A leucine that follows two consecutive prolines offers an exposed hydrophobic side chain in a site otherwise rich in charged residues. It belongs to the target, the DNA-binding transcriptional regulator YdaS (Cro superfamily) from Hyphomicrobiales, which is paired here with an antibody Fv. Every structure described, like every gain, loss or absence of change, is a computational estimate and not a measurement.

The target sequence is: MENRDASLVSAIDRIGSAAKLATLVGVSPQALSQWRRVPPLRVLDVERVTGVPRHELRPDLYPAPCVPAPTEEAAA

The starting Fv is: VH: QVQLVQSGAEVKKPGASVKVSCKASGYTSTRYAIHWVRQAPGQGLEWMGYIDFLTGETEYNQKFKDRVTMTRDTSTSTVYMELSSLRSEDTAVYYCARQELLGYSIDYWGQGTLVTVSS VL: DVVMTQSPLSLPVTLGQPASISCRSSQSYPPSVMLPRFHWFQQRPGQSPRRLIYKASTRASGVPDRFSGSGSGTDFTLKISRVEAEDVGVYYCSQNLDGLITFGGGTKVEIK

Backbone model:
């Protein structure tokens, strides 16, 4: 298995398992097992279910916020 | 206005490849994916895959993953879909369609490109 | 794999009368997963598809309020309260689960 991005590992850890994350975002466990990092069209769903911010999941697609982020209450 | 303008109709022989272009204009955001969807004559819609415009990342329908390649040219705001090893059942209208990364669905479709594969 | 089954396949209607189109998913997902990923598209004769309803019940910009979407679980419905001549065409449901978009087989609406 190739290196998984740290943010994806963190997202999986917050949920407890890759299989559970797959169910929560509506993908098969097999599809998720191929992810090295969160695919572009999956970022918002992974953020919603895990609390990992979009700019940590894919900083190349979502720059860090310039205003108080929704994760402030979760991360404090 | 958002527009997706596709290349013209193509006639191909079995075993050949076709490359269809889709040029995007009228966008205020660069954060979008382009889906490709085909429709055989008298048939429904069949999703082929998407390409993320900014990164070039793709996810393909398993049915096509060995024959389809999607690429993009950021300097011309154009995406391409190439389908190889063409067969007669690949005769269809091929559409490109946009989904914003913050959106939930395809919101705009190109005009379609008829690809005819005839022996 | 998820299969989206539409019914009826053909729907002849009289102008001014209501029409109802059903779409059933072969797989059940929680509402928080399925509802944002369920959509309806309209394809008029000779035209490209266009977005009609997204997130199960939200009308797209420019879509008249005679169109409405509803449903949950595996069963979704598109209703046209009063069919007009411009509503002729094929209607497709869709979902984008499991990384892919799956379309229903289509429902052809025509004026009888």
């Amino acid at each position: 298995m190739e290196n998984r991005d740290a943010s994806l590992v963190s997202a999986i850890d917050r949920i407890g398992s890759a299989a559970k994350l797959a169910t929560l975002v509506g993908v098969s466990p097999q599809a998720l097992s191929q992810w090295r990092r969160v695919p572009p069209l999956r970022v918002l769903d992974v953020e919603r279910v895990t609390g990992v911010p979009r700019h940590e999941l894919r900083p190349d697609l979502y720059p860090a916020p310039c205003v108080p982020a929704p994760t402030e209450e979760a991360a404090a | 206005q958002v527009q997706l303008v596709q290349s013209g109709a193509e006639v191909k022989k079995p075993g050949a490849s076709v490359k269809v272009s889709c040029k995007a204009s009228g966008y205020t955001s660069t954060r979008y994916a382009i889906h490709w969807v085909r429709q055989a004559p008298g048939q429904g819609l069949e999703w082929m895959g998407y390409i993320d415009f900014l990164t070039g990342e793709t996810e393909y329908n398993q049915k096509f993953k060995d024959r389809v390649t999607m690429t993009r040219d950021t300097s011309t705001s154009t995406v391409y879909m190439e389908l190889s090893s063409l067969r007669s059942e690949d005769t269809a209208v091929y559409y490109c369609a946009r989904q914003e990364l913050l959106g939930y669905s395809i919101d705009y479709w190109g005009q379609g490109t008829l690809v005819t594969v005839s022996s | 794999d998820v299969v989206m089954t539409q019914s009826p396949l053909s729907l002849p209607v009289t102008l001014g009368q209501p029409a109802s189109i059903s779409c059933r998913s072969s797989q059940s997902y929680p509402p928080s997963v399925m509802l944002p990923r369920f959509h309806w598209f309209q394809q008029r004769p000779g035209q490209s598809p266009r977005r009609l309803i997204y997130k199960a019940s939200t009308r797209a910009s420019g879509v008249p309020d005679r169109f409405s979407g509803s449903g949950s679980g595996t069963d979704f419905t598109l209703k046209i309260s009063r069919v007009e001549a411009e509503d002729v065409g094929v209607y497709y449901c869709s979902q984008n689960l499991d990384g892919l978009i799956t379309f229903g087989g289509g429902t052809k609406v025509e004026i009888k």

Numbering runs sequentially along each chain and follows no antibody convention. Binder residues are marked heavy or light, and unmarked residues belong to the target. In the starting model that leucine, L41, lies against heavy A33, Y50 and Q99, while light CDR3 meets the target loop from G26 to S28.

The first step combines heavy D52R, at an aspartate resting on P40, with light D98I, at an aspartate that touches V27 and hydrogen-bonds to the backbone of G26 and S28. The variant is far inferior by the score, and the starting design remains the current lead. No reliable binding geometry emerges. An arginine may be unwelcome near the target's R37 and R58, and isoleucine cannot form side-chain hydrogen bonds, but the two effects cannot be separated.

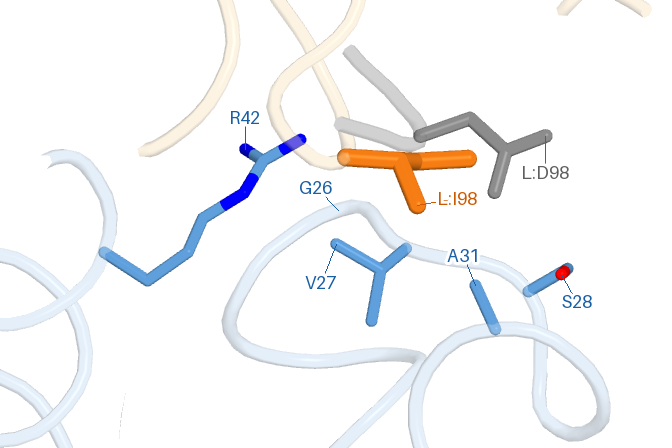
Light D98I, overlaid on the earlier pose near G26, V27, S28 and R42, with the old side chain gray, the new one orange and target residues blue. These views use one predicted model apiece and draw its polar contacts as dashes; the text goes by what most predictions agree on, which may be fewer bonds.

Light Y29F and S32E alter two CDR1 residues that graze G26 and R48, respectively. The modelled interface improves, and both are carried forward. Light F29 now settles against G26, light E32 stays at the margin of R48, and light L100 gains contact with R42. Closer packing and an acid near an arginine could each contribute.

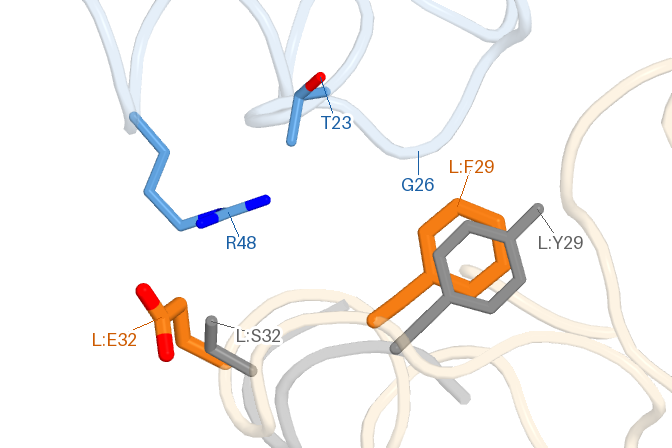
Light Y29F and S32E with T23, G26 and R48.

Heavy L101I changes a leucine that lies on L61 and Y62 and hydrogen-bonds to Y62 through its backbone, while light L97D changes one lying on G26. Together they are predicted to weaken binding greatly, and neither is kept. The complex cannot be placed with confidence, so a poorly fitting branched side chain and a partly buried charge are only conjectures.

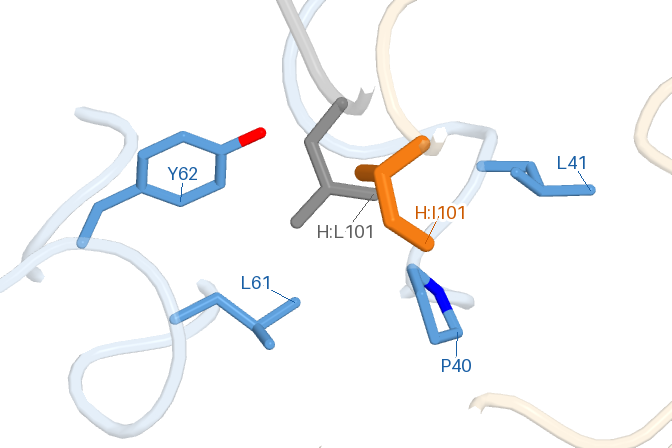
Heavy L101I with P40, L41, L61 and Y62.

The next step introduces heavy H35F, where the histidine just reaches L41, and light K55Y and T58Y, at CDR2 positions without persistent target contact. The result is far inferior by the score and is discarded. It yields no dependable pose, and the sparse original contacts do not explain the loss.

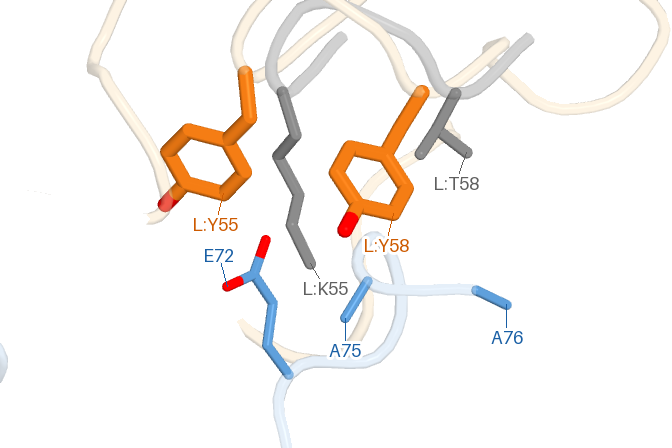
Light K55Y and T58Y, overlaid on the earlier pose, with E72, A75 and A76.

Heavy L102F replaces a leucine that brushes L44, R54 and Y62, and light L100K replaces the leucine lying against R42. The modelled interface deteriorates, so the current lead stands. The phenylalanine does rest on Y62, but the lysine holds no lasting contact. Exchanging a packing partner of R42 for a like charge is a plausible cost.

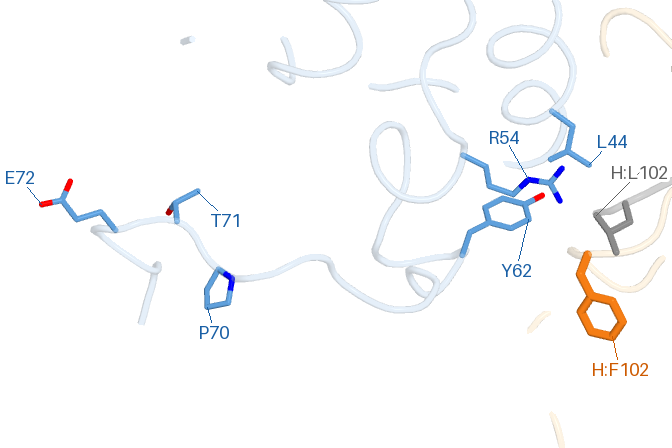
Heavy L102F with L44, R54 and Y62.

Heavy E100P is made alone, at a CDR3 glutamate with no stable contact to the target. This substitution is predicted to strengthen binding and joins the current lead. The proline makes no stable contact either, so the benefit is presumably indirect, perhaps from restraining the loop that carries heavy L101 or from removing a charge.

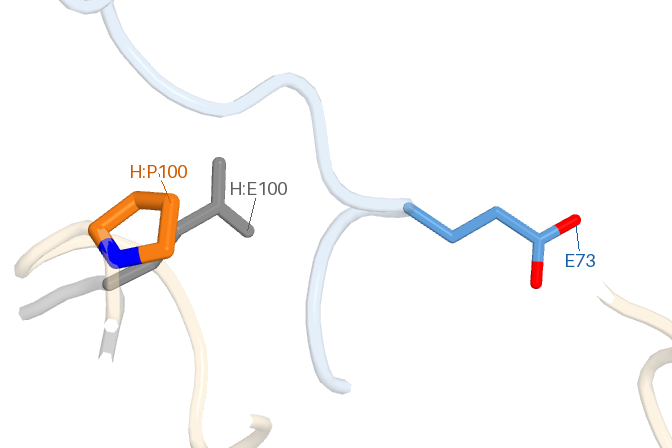
Heavy E100P with the target's E73.

Heavy Q99N shortens an amide side chain that rests on L41, and light G99D adds an acid where the glycine has no steady partner. By the score the pair is inferior, and it is not adopted. The asparagine still meets L41, the aspartate skims G26, and the backbone of light E32 gains a hydrogen bond to R48. These contacts do not account for the decline.

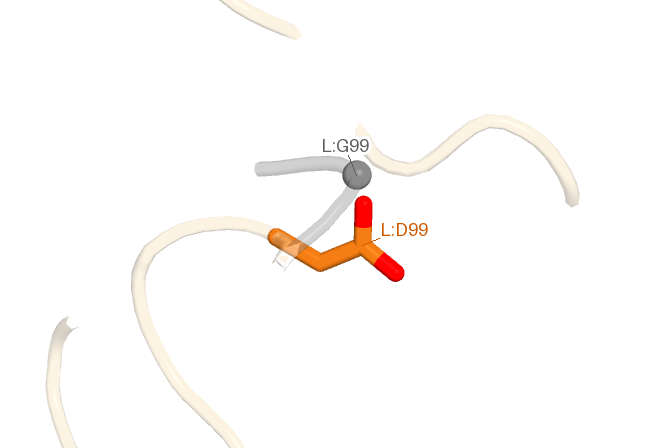
Light G99D, with no target residue near enough to be drawn.

Heavy Q99N and light G99D are then tried with light N96G, which removes a side chain lacking consistent target contact. The modelled interface improves, and all three enter the current lead. Heavy N99 stays on L41, light D99 has no steady partner, and light G96 lightly touches R42. Light E32 again bonds to R48, while light R37 gains a hydrogen bond to the L41 backbone and is no longer close to the like-charged R48. Only light N96G distinguishes this variant from the previous one, so it makes the difference in this background, possibly by giving light R37 room to move.

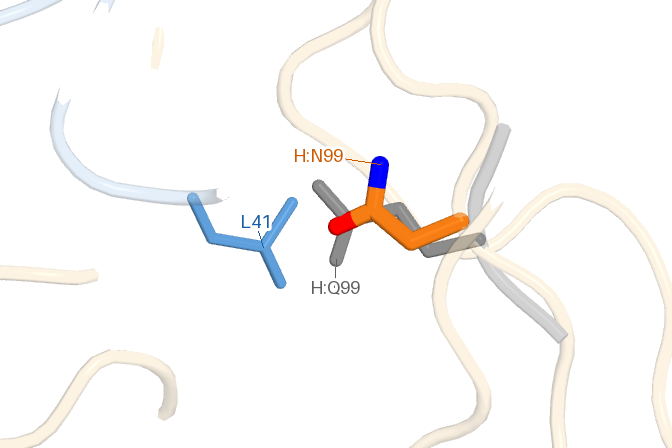
Heavy Q99N with L41.

Another step combines heavy H35Q, E57W and Y104M. The histidine grazes L41; the glutamate forms salt bridges with R37 and R58 and lies on P40, near D60; the tyrosine rests on L44 and hydrogen-bonds to R48. Binding is predicted to weaken sharply, and the set is dropped. The glutamine still grazes L41, the tryptophan spreads over R37, P39, P40 and R58, and the methionine retains only L44. Heavy Y50 also loses its hydrogen bond to the L41 backbone, and heavy E59 its salt bridge with R42. Added packing apparently fails to repay the lost polar interactions.

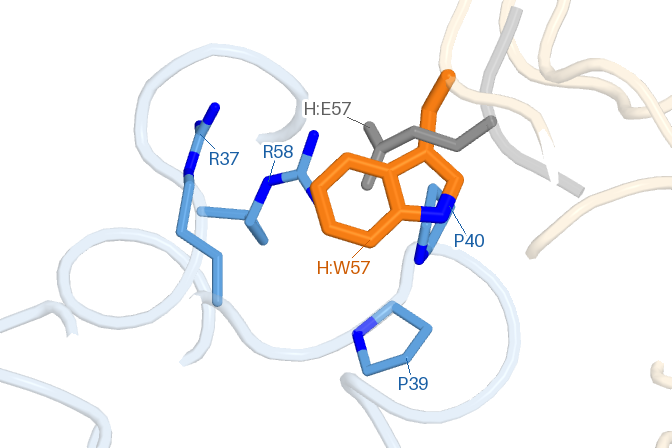
Heavy E57W with R37, P39, P40 and R58.

Heavy T55F enlarges a threonine at the fringe of P40, R58, D60 and L61, and light V33I a valine at the fringe of L24 and V49. Far inferior by the score, this variant is set aside. Its placement on the target is uncertain, which leaves crowding as no more than a possible cause.

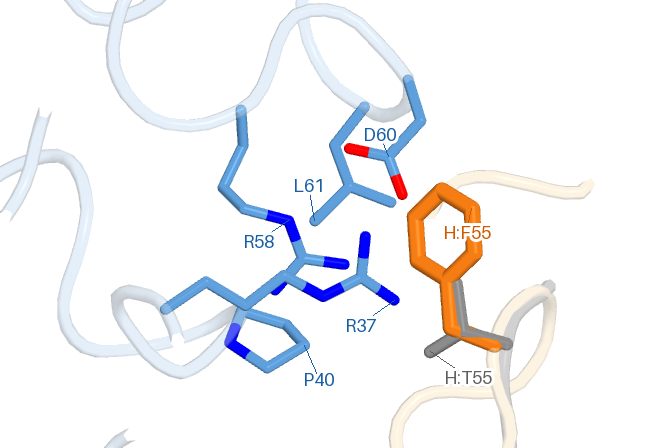
Heavy T55F, overlaid on the earlier pose, with R37, P40, R58, D60 and L61.

Heavy Y50L replaces a tyrosine that both lies against L41 and hydrogen-bonds to its backbone, and heavy D52M replaces the aspartate on P40. The modelled interface deteriorates severely, and the current lead is retained. The methionine still meets P40, but the leucine scarcely reaches L41 and the pose shifts, parting heavy A33 from L41 and heavy E59 from P39 and R42. The tyrosine's ring and hydroxyl may help hold the Fv in register.

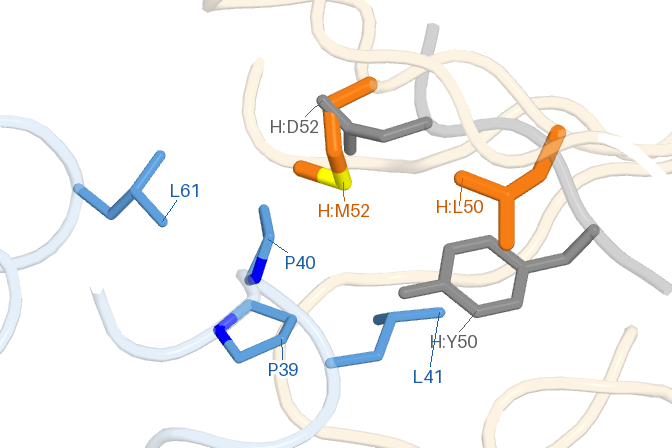
Heavy Y50L and D52M with P39, P40, L41 and L61.

Heavy D52V changes the same partner of P40, together with light F29R, at a ring that now only brushes T23. The combination is predicted to weaken binding substantially and is not kept. The valine maintains the P40 contact and the arginine bonds to the G26 backbone, yet heavy Y50 loses its hydrogen bond and heavy E59 leaves P39. Arginine, methionine and valine at heavy 52 all accompany large losses, suggesting that the aspartate helps organize CDR2, although none is tested alone.

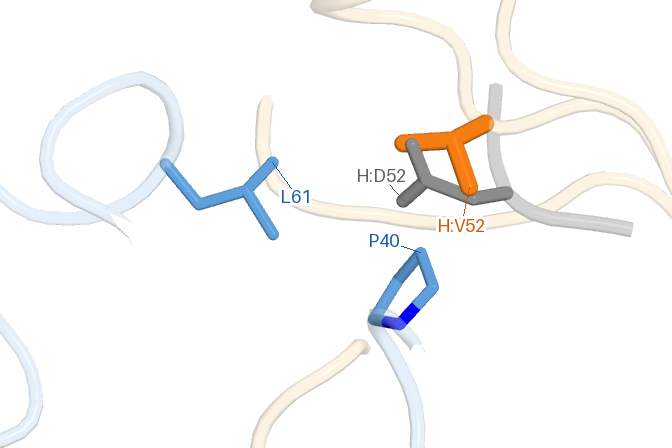
Heavy D52V with P40 and L61.

Heavy L102D puts an acid in place of a leucine now resting on Y62, and light D99Q neutralizes an aspartate with no regular partner. The variant is superior by the score and becomes the current lead. Heavy D102 forms a salt bridge with R54 and light Q99 grazes R42, while heavy R31 gains contact with Y62 and light V33 with L24. Charge pairing may suit heavy 102 better than the packing of leucine or phenylalanine, but the accompanying substitutions prevent a firm attribution.

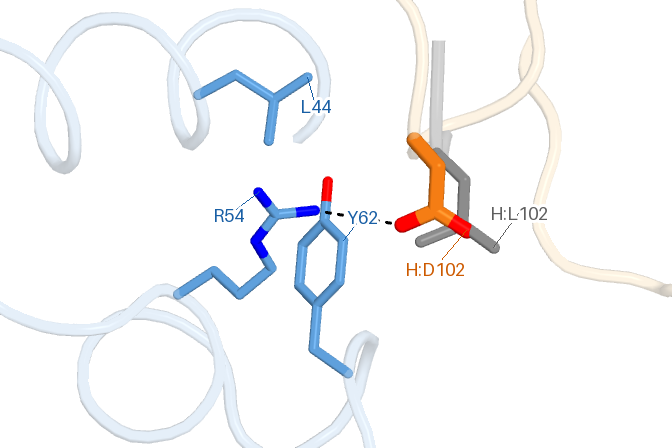
Heavy L102D with L44, R54 and Y62.

Heavy Y50M, T55Q and E59Y replace the tyrosine bonded to L41, the threonine bordering D60, and the glutamate that lies on P39 and pairs with R42. The modelled interface deteriorates greatly, so none is adopted. The methionine touches L41 without a hydrogen bond, the glutamine bonds to the D60 backbone, and the new tyrosine covers P39 and P40. The salt bridge to R42 disappears, as does that from heavy D102 to R54. Again, the new contacts seem a poor exchange for established polar ones.

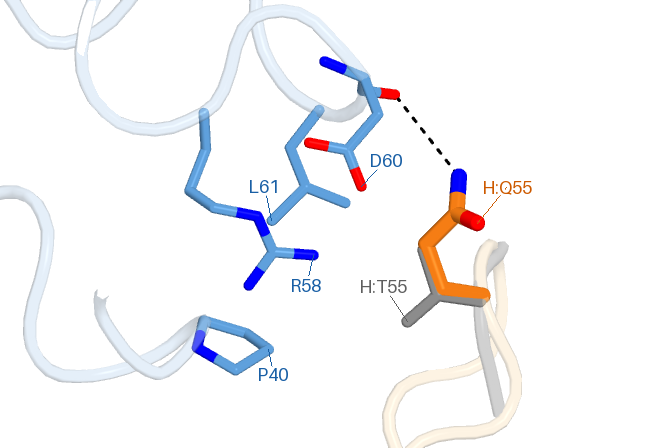
Heavy T55Q with P40, R58, D60 and L61.

Heavy L54R and G103R replace a leucine lying on L61 and a glycine skimming L44. Predicted binding is essentially unchanged, and the current lead stays. Heavy R54 hydrogen-bonds to the D60 backbone and heavy R103 remains marginal to L44, while heavy R31 leaves Y62 and heavy D102 loses its salt bridge with the target's R54. Gains and losses may cancel, or that bridge may contribute only modestly.

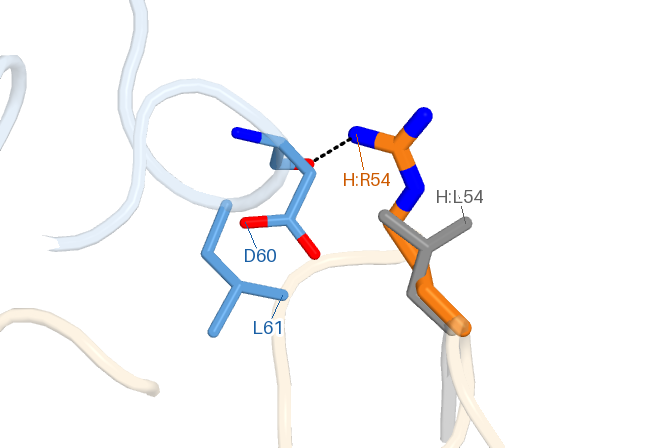
Heavy L54R with D60 and L61.

The best design overall carries heavy Q99N, E100P and L102D with light Y29F, S32E, N96G and G99Q. It is far superior to the start by the score, and its interface is modelled with confidence.

Its sequence is: VH: QVQLVQSGAEVKKPGASVKVSCKASGYTSTRYAIHWVRQAPGQGLEWMGYIDFLTGETEYNQKFKDRVTMTRDTSTSTVYMELSSLRSEDTAVYYCARNPLDGYSIDYWGQGTLVTVSS VL: DVVMTQSPLSLPVTLGQPASISCRSSQSFPPEVMLPRFHWFQQRPGQSPRRLIYKASTRASGVPDRFSGSGSGTDFTLKISRVEAEDVGVYYCSQGLDQLITFGGGTKVEIK

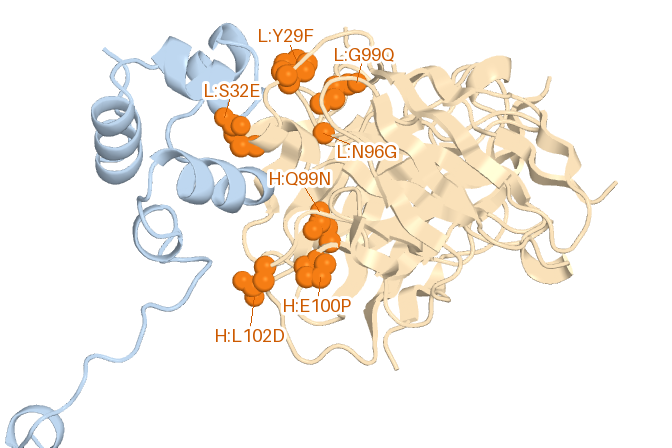
The whole final complex, with the target pale blue, the binder pale orange and side chains that differ from the start as orange spheres.

The predictions favor a binder that surrounds L41, here with heavy A33, Y50 and N99 and light L100, and offers hydrogen bonds to its backbone from heavy Y50 and light R37. They favor leucines at heavy 101, against L61 and Y62, and at light 97, against G26, along with a tyrosine at heavy 104 that reaches L44 and R48. Acids at heavy 57, 59 and, less certainly, 102 complement the target's arginines, while aspartates appear to suit heavy 52, beside P40, and light 98, beside the G26 loop. Proline at heavy 100 and glycine at light 96 help with little or no direct contact. Although the losses all come from combined substitutions, they argue against trading polar partners for hydrophobic bulk, replacing heavy Y50 or D52, or putting a charge in place of the light CDR3 leucines.